The starting design was a nanobody modelled against a tetratricopeptide repeat protein from Streptomyces, with all three CDRs and part of its framework lying across a mostly helical surface. The structures and binding outcomes below all came from computational prediction, not from experiment.

Target sequence (possibly one domain of the protein): MTTAVHPAVERADLLIDLKRYEEARELLARRLAEDPEDVRAWVKLARSHLGDDKDGPKALQATERALALDPEDIGALVIHAHALRAACRFPETEGILREVIRLAPDHWHGYALLADWLWRIRVIRSA

Starting nanobody, numbered sequentially rather than by an antibody scheme: QVQLQESGGGLVQAGGSLRLSCAASGRTDGITLDGWFRQAPGKEREFVAAVIWVDDETYNADSVKGRFTISRDNAKNTVSLQMNSLKPEDTAVYYCAAFQPGERPGHTKAYWGQGTQVTVSS

Predicted complex (target, then binder):
Amino acid sequence: MTTAVHPAVERADLLIDLKRYEEARELLARRLAEDPEDVRAWVKLARSHLGDDKDGPKALQATERALALDPEDIGALVIHAHALRAACRFPETEGILREVIRLAPDHWHGYALLADWLWRIRVIRSA
Amino acid sequence: QVQLQESGGGLVQAGGSLRLSCAASGRTDGITLDGWFRQAPGKEREFVAAVIWVDDETYNADSVKGRFTISRDNAKNTVSLQMNSLKPEDTAVYYCAAFQPGERPGHTKAYWGQGTQVTVSS
Repeated sequence: MTTAVHPAVERADLLIDLKRYEEARELLARRLAEDPEDVRAWVKLARSHLGDDKDGPKALQATERALALDPEDIGALVIHAHALRAACRFPETEGILREVIRLAPDHWHGYALLADWLWRIRVIRSA
Repeated sequence: QVQLQESGGGLVQAGGSLRLSCAASGRTDGITLDGWFRQAPGKEREFVAAVIWVDDETYNADSVKGRFTISRDNAKNTVSLQMNSLKPEDTAVYYCAAFQPGERPGHTKAYWGQGTQVTVSS
């Protein structure tokens, strides 16, 4: 089942893929002014901050708003984990990824994300 | 280039056991997760079990928990699935898979085997 996504959010997502982050953020800001409860818009705003400047704190602000609206939204949790990583909040990163697994134990994506995270923190970053 | 080949499938009666193996070639240090998936006729491919490379932590789908055990042998470059207490609903084509991080956050590269048929008769 696919959650309906506002056209402005779809357009912002395409702009993010094209690395046009400021344009995406302007579009999302207008959307959120109209509907501050658009979970998808908050998630894409966070993604935009992770995309161009790795700004963990700004990404966290956005994902926290998304999770306040829907605490079990998998897309929001995944981006929240990446935002925590970017803010160097590593124990919380692992915790969120394990929560994704708990919420969707029959889907492989959570396991792959956790495996990637553990590889990064235990193998690559330990140097 | 990672290439995967499953073996060990076949016909077995309900209550029986099978052990599937997945031989890998071309494996790189970038692989972080190995898994088993299955696809029954007319259904979508579904997750069965996974093992995290770094610490060998394993996970099973709820439908097979307690009955199936994934394991890997790094020296032989193989991943196995021990399937016990088999039921007719376990009938499917079973695929092994290997996963590595993609270049973008949240993206994962997946490598798939060709599949092996498991048929469980009543």

The binder's T32 and L33 in CDR1, and I52 and V54 in CDR2, covered a largely hydrophobic stretch of the target from Y111 to W119. Its F37, F99 and T108 gathered around target W108, while its E57 formed a salt bridge with target R98.

The first variant was P101A/T108I, in CDR3, where P101 had rested on target D116 and T108 on target W108. Basically, the pair pushed predicted binding upward, and it became the running best. A101 now lay against target W119, I108 reached target A112 and L113, and binder residues 102 and 104 gained backbone hydrogen bonds with target R120, although D55 lost its salt bridge to target R122. Isoleucine plausibly suited that nonpolar patch better than threonine, and removing proline may have let the loop resettle.

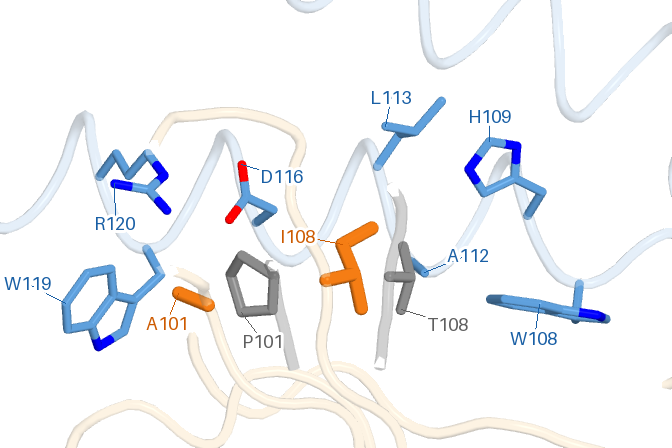
T108I and P101A near target W108, A112, L113, D116 and W119, with old side chains gray, new ones orange and target residues blue. Each close-up shows one of several predicted models, with close polar atoms joined by dashes; some don't hold up in repeat predictions, and the text doesn't count them.

Next came G30S/T32I/I52Y/V54I. G30 had grazed target W119, T32 had touched A115, D116 and W119, I52 had covered L114, A115 and L118, and V54 had met L118, W119 and R122. With these in place, the binder was predicted to fall far short of the running best. Y52 added a hydrogen bond to the backbone of target Y111, but I54 lost W119 and the E57 salt bridge disappeared. The extra bulk may have displaced CDR2.

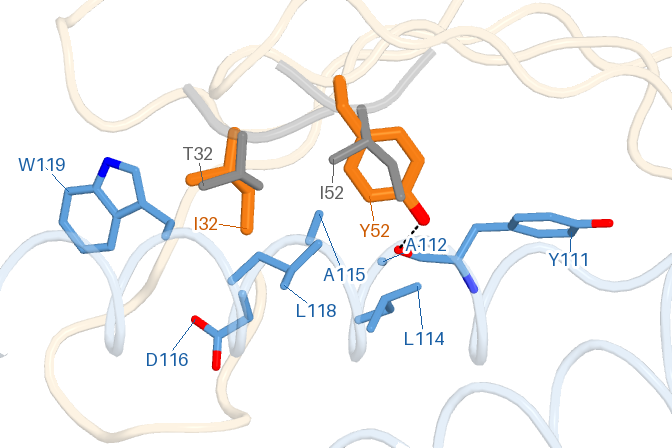
I52Y and T32I beside target Y111, L114, A115, L118 and W119.

G30R/T32I revisited the two CDR1 residues next to target W119. This variant was predicted to bind better and was carried forward. I32 kept threonine's partners with a more hydrophobic side chain, and R30 lay against W119, despite the nearby positive charge of target R120. Both could have improved coverage of the indole ring, so neither gets sole credit.

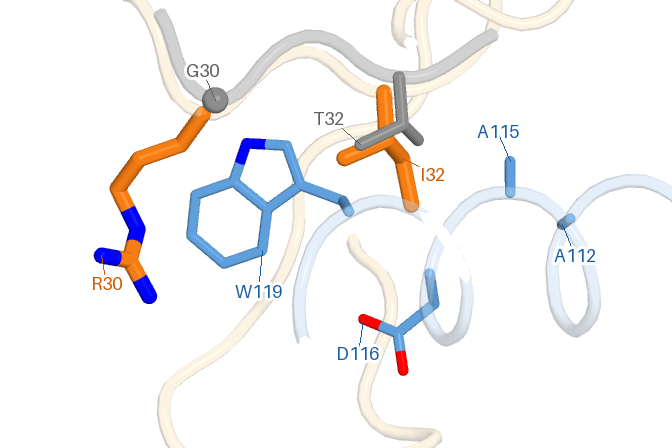
T32I and G30R beside target A115, D116 and W119.

R30Q/I32L replaced that arginine on target W119 and the isoleucine on A115, D116 and W119. Basically, it drove predicted binding sharply downward. Both new residues kept those partners, but binder D29 lost a backbone hydrogen bond with W119, and L33 came off target A115. Leucine branches differently from isoleucine, which may have shifted the loop.

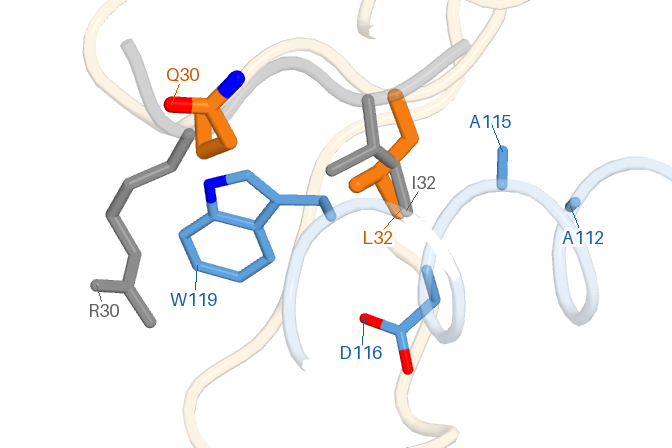
I32L and R30Q beside target A115, D116 and W119.

L33T/I52L changed two central residues, L33 on target Y111, A112 and A115, and I52 on L114, A115 and L118. With both in place, the binder appeared to underperform the running best by a wide margin. The prediction settled on no reliable binding arrangement, leaving no contacts to interpret. Reshaping both hydrophobic anchors together may have been too disruptive.

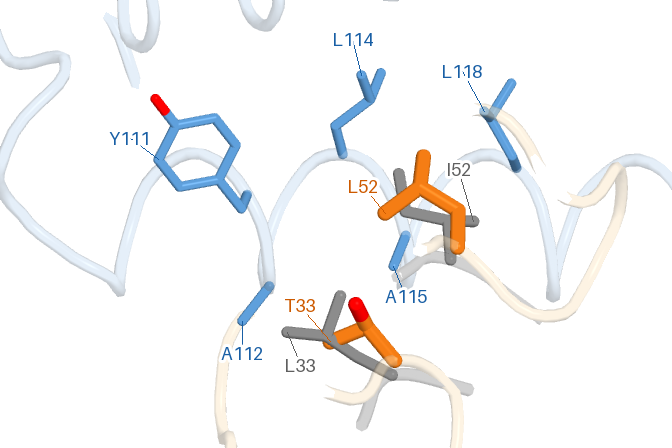
I52L and L33T near target Y111, A112, L114, A115 and L118.

L33F/R104K enlarged the leucine on target Y111, A112 and A115 and swapped the arginine that had a backbone hydrogen bond with target R120. The predicted binding was worse. K104 retained that bond, but F33 missed A115 and binder I52 lost target L118, suggesting that the ring fitted less neatly than leucine.

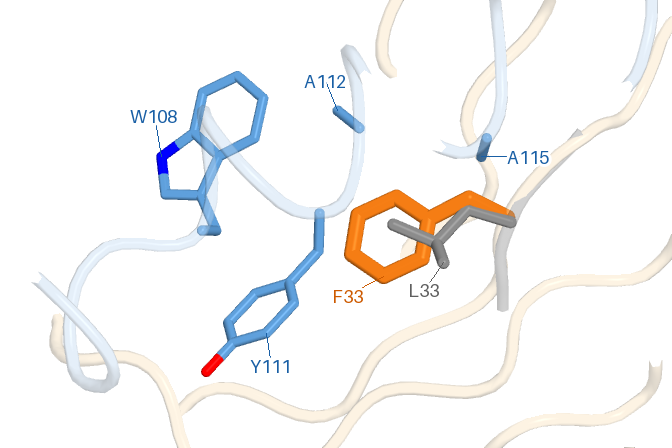
L33F beside target W108, Y111, A112 and A115.

In Y59D/F99I, the outgoing tyrosine had hydrogen-bonded to target R98 and leaned on Y111, while the phenylalanine had contacted target W108. Basically, modelled binding dropped steeply. D59 hydrogen-bonded to Y111 instead of R98, and I99 still touched W108, but binder I108 lost target L113. The smaller side chains probably could not replace two broad aromatic surfaces.

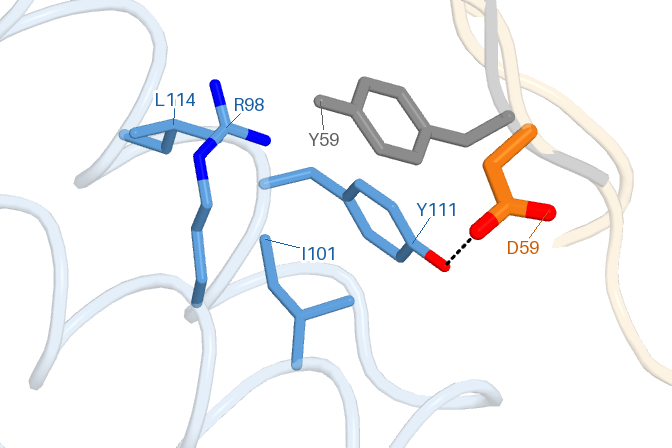
Y59D near target R98, I101, Y111 and L114.

L33Y/D55E altered the leucine over target Y111, A112 and A115, along with an aspartate that only brushed target L118. With these edits, the binder was expected to trail the running best badly. Y33 kept all three partners, and E55 reached target R122, though it also approached the like-charged E94. Binder I52 and I108 lost target L118 and L113 respectively, as if the larger ring had propped the surfaces apart.

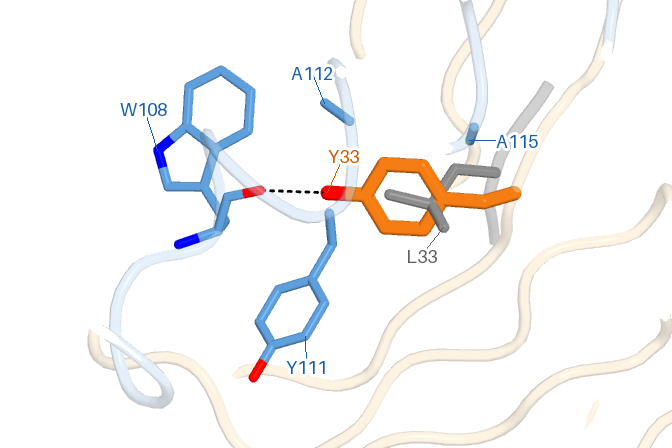
L33Y beside target W108, Y111, A112 and A115.

R30L/F99P replaced the arginine on target W119 and the phenylalanine on target W108. This variant bound far worse in the prediction. L30 hardly reached W119, and although P99 remained on W108, binder D29, L33 and I52 each lost a contact. Shorter reach at 30 and a constrained backbone at 99 were both plausible causes.

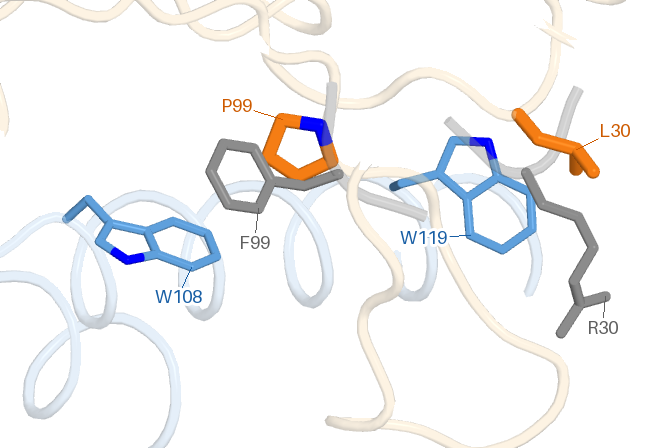
F99P and R30L near target W108 and W119.

I32M/Y59W changed the isoleucine on target A115, D116 and W119 and the tyrosine on target R98 and Y111. Basically, the pair sent predicted binding far lower. M32 kept the same partners. W59 spread over target I101, Y111 and L114 but gave up the R98 hydrogen bond, and the framework lost contacts with target W108 and D106. More hydrophobic surface apparently did not compensate.

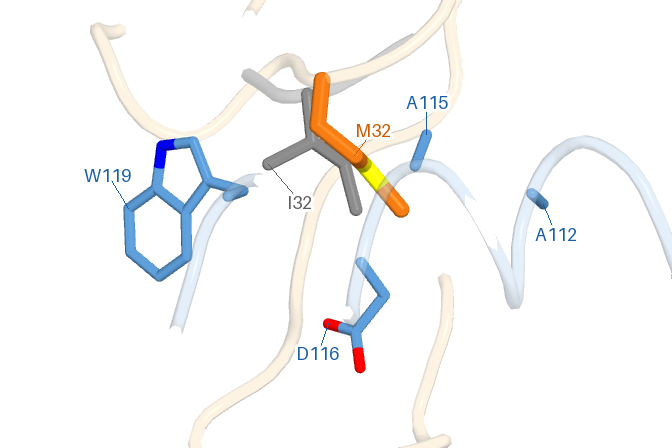
I32M beside target A112, A115, D116 and W119.

D55N/A101P/E103Y/R104Y followed. D55 had skimmed target L118, A101 had sat on W119, E103 had skimmed R120, and R104 had made the backbone bond with R120. With all four in place, the binder was predicted to roughly match the running best, which stayed unchanged. P101 still met W119, while the other three made only glancing contacts, and binder D29 and R30 lost their W119 interactions. The contacts did not explain why those losses were tolerated.

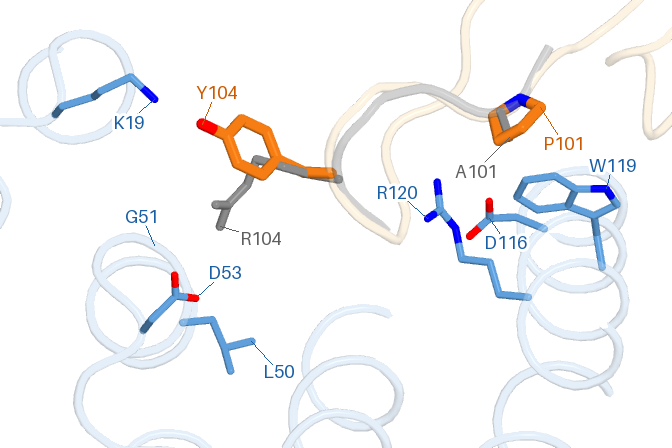
A101P and R104Y near target K19, D116, W119 and R120.

L33S/R104S shrank the leucine on target Y111, A112 and A115 and the arginine next to target R120. The variant was predicted to bind much more weakly. S104 preserved the backbone bond, whereas S33 retained only a faint contact with A115. The likeliest problem was a small polar residue leaving that hydrophobic patch uncovered.

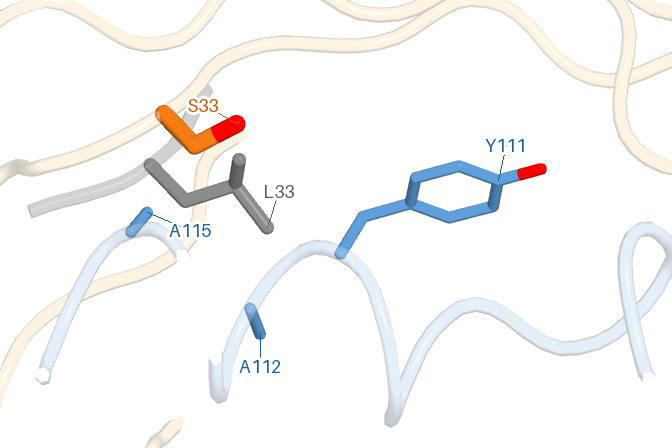
L33S beside target Y111, A112 and A115.

I32L/L33F edited the adjacent CDR1 residues that together spanned target Y111, A112, A115, D116 and W119. Basically, computed binding fell a long way. L32 kept its partners, but F33 lost Y111, and binder I52 and I108 each shed a target leucine. The drop exceeded that of L33F/R104K, hinting that leucine at 32 carried its own cost.

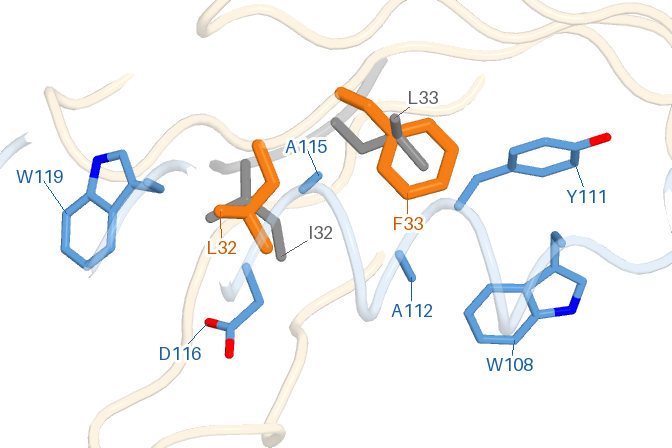
I32L and L33F beside target Y111, A112, A115, D116 and W119.

W53V/D55N/E103R/R104Y worked at the margins. W53, D55 and E103 had just brushed target R122, L118 and R120 respectively, and R104 had its backbone bond with R120. With these edits, the binder was predicted to outbind the running best, and it took over that role. V53 made no stable contact, N55 and R103 touched the target only lightly, and Y104 kept the backbone bond. The contacts did not explain the gain, which may have come from loop shape or overall charge.

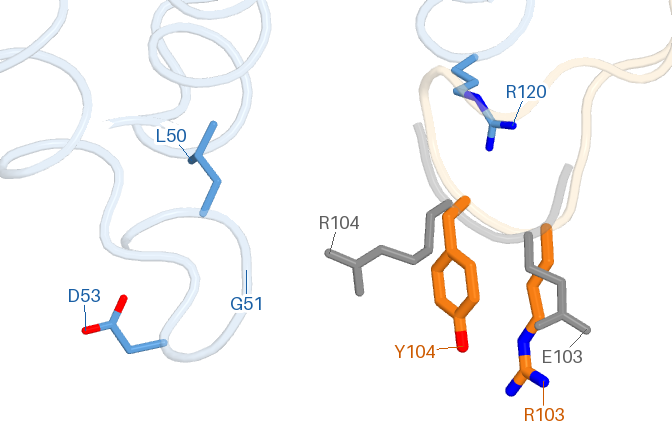
R104Y and E103R near target L50, G51, D53 and R120.

I31T/D56G changed two residues that had no lasting contact with the target. The variant bound about equally in the prediction and was not kept. Neither replacement engaged the target, so both positions probably lay outside the working interface.

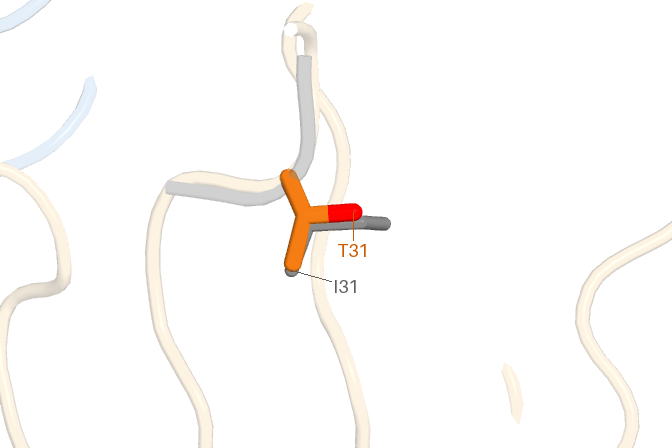
I31T, with no target residue near enough to draw.

D34N/D56G removed two acidic side chains, neither in steady contact with the target. Basically, predicted binding went nowhere, and the running best stood. The new residues also stayed clear, and the loss of binder D29's bond with target W119 and F47's contact with target W108 had little apparent effect.

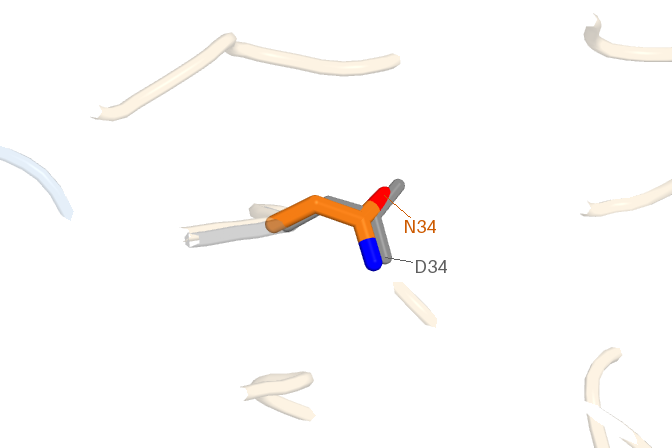
D34N, with no target residue within drawing range.

R30K/L33A/I52P/A101T replaced R30 and A101, both on target W119, together with L33 and I52, which covered target Y111, A112, L114, A115 and L118. With this set, the binder was predicted to lag far behind the running best. K30 and T101 stayed on W119, and T101 added hydrogen bonds to target D116 and R120. However, A33 only grazed A115 and P52 kept only L118, so the lost hydrophobic packing probably outweighed the new bonds.

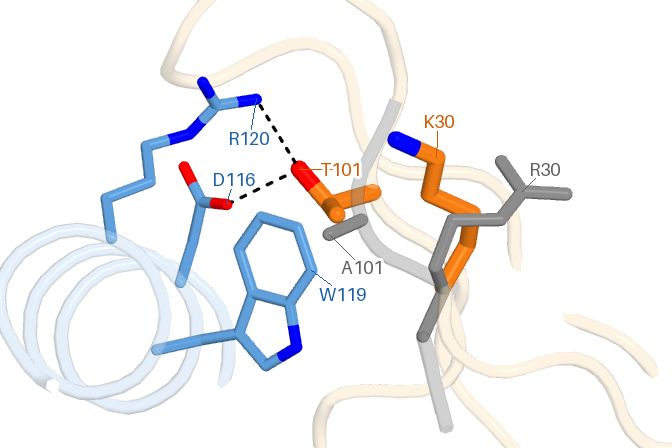
A101T and R30K beside target D116, W119 and R120.

A101P/R103Y changed the alanine on target W119 and the arginine skimming target R120. This variant was predicted to bind worse. P101 moved to target D116, Y103 made no stable contact, and binder R30 came off W119. Both backbone bonds with R120 were lost, suggesting that CDR3 had shifted. The same two residues had been tolerated in an earlier combination, so the effect may have depended on context.

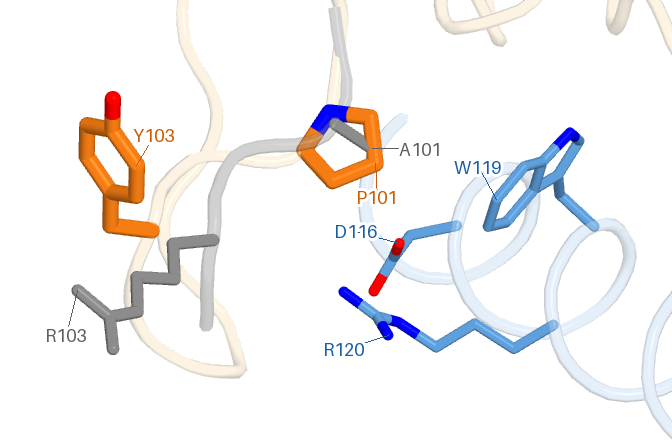
A101P and R103Y near target D116, W119 and R120.

The best design overall carried G30R/T32I/W53V/D55N/P101A/E103R/R104Y/T108I. It was predicted to bind far better than the start, with moderate confidence in the modelled interface.

Final sequence: QVQLQESGGGLVQAGGSLRLSCAASGRTDRIILDGWFRQAPGKEREFVAAVIVVNDETYNADSVKGRFTISRDNAKNTVSLQMNSLKPEDTAVYYCAAFQAGRYPGHIKAYWGQGTQVTVSS

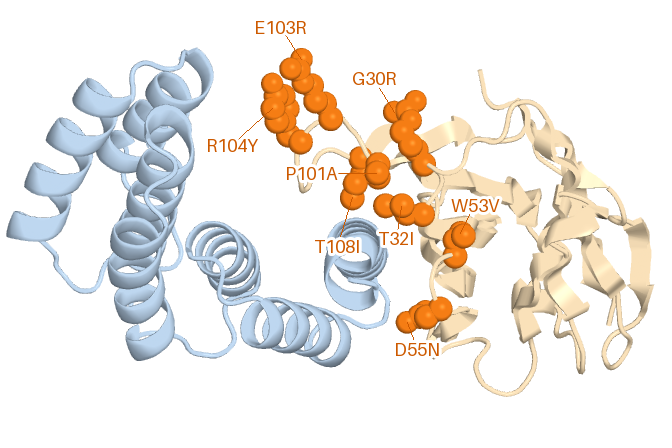
The whole final complex, with the target pale blue, the binder pale orange and side chains that differ from the start as orange spheres.

Overall, the predictions favored closely fitted aliphatic side chains over the target's Y111 to W119 stretch and its L113: binder I32, L33, I52 and I108. They also favored R30 and A101 against target W119, aromatic F37, F47 and F99 around target W108, E57 and Y59 paired with target R98, and a CDR3 backbone able to hydrogen-bond with target R120. Binder positions 31, 34 and 56 looked permissive.

Edits always came in groups, so individual preferences remain inferences. Still, every variant that replaced L33, I52, Y59 or F99, or exchanged I32 for leucine or methionine, was predicted to bind worse. The predictions argued against shrinking or enlarging those anchors, and against trading their packing for an extra hydrogen bond or salt bridge.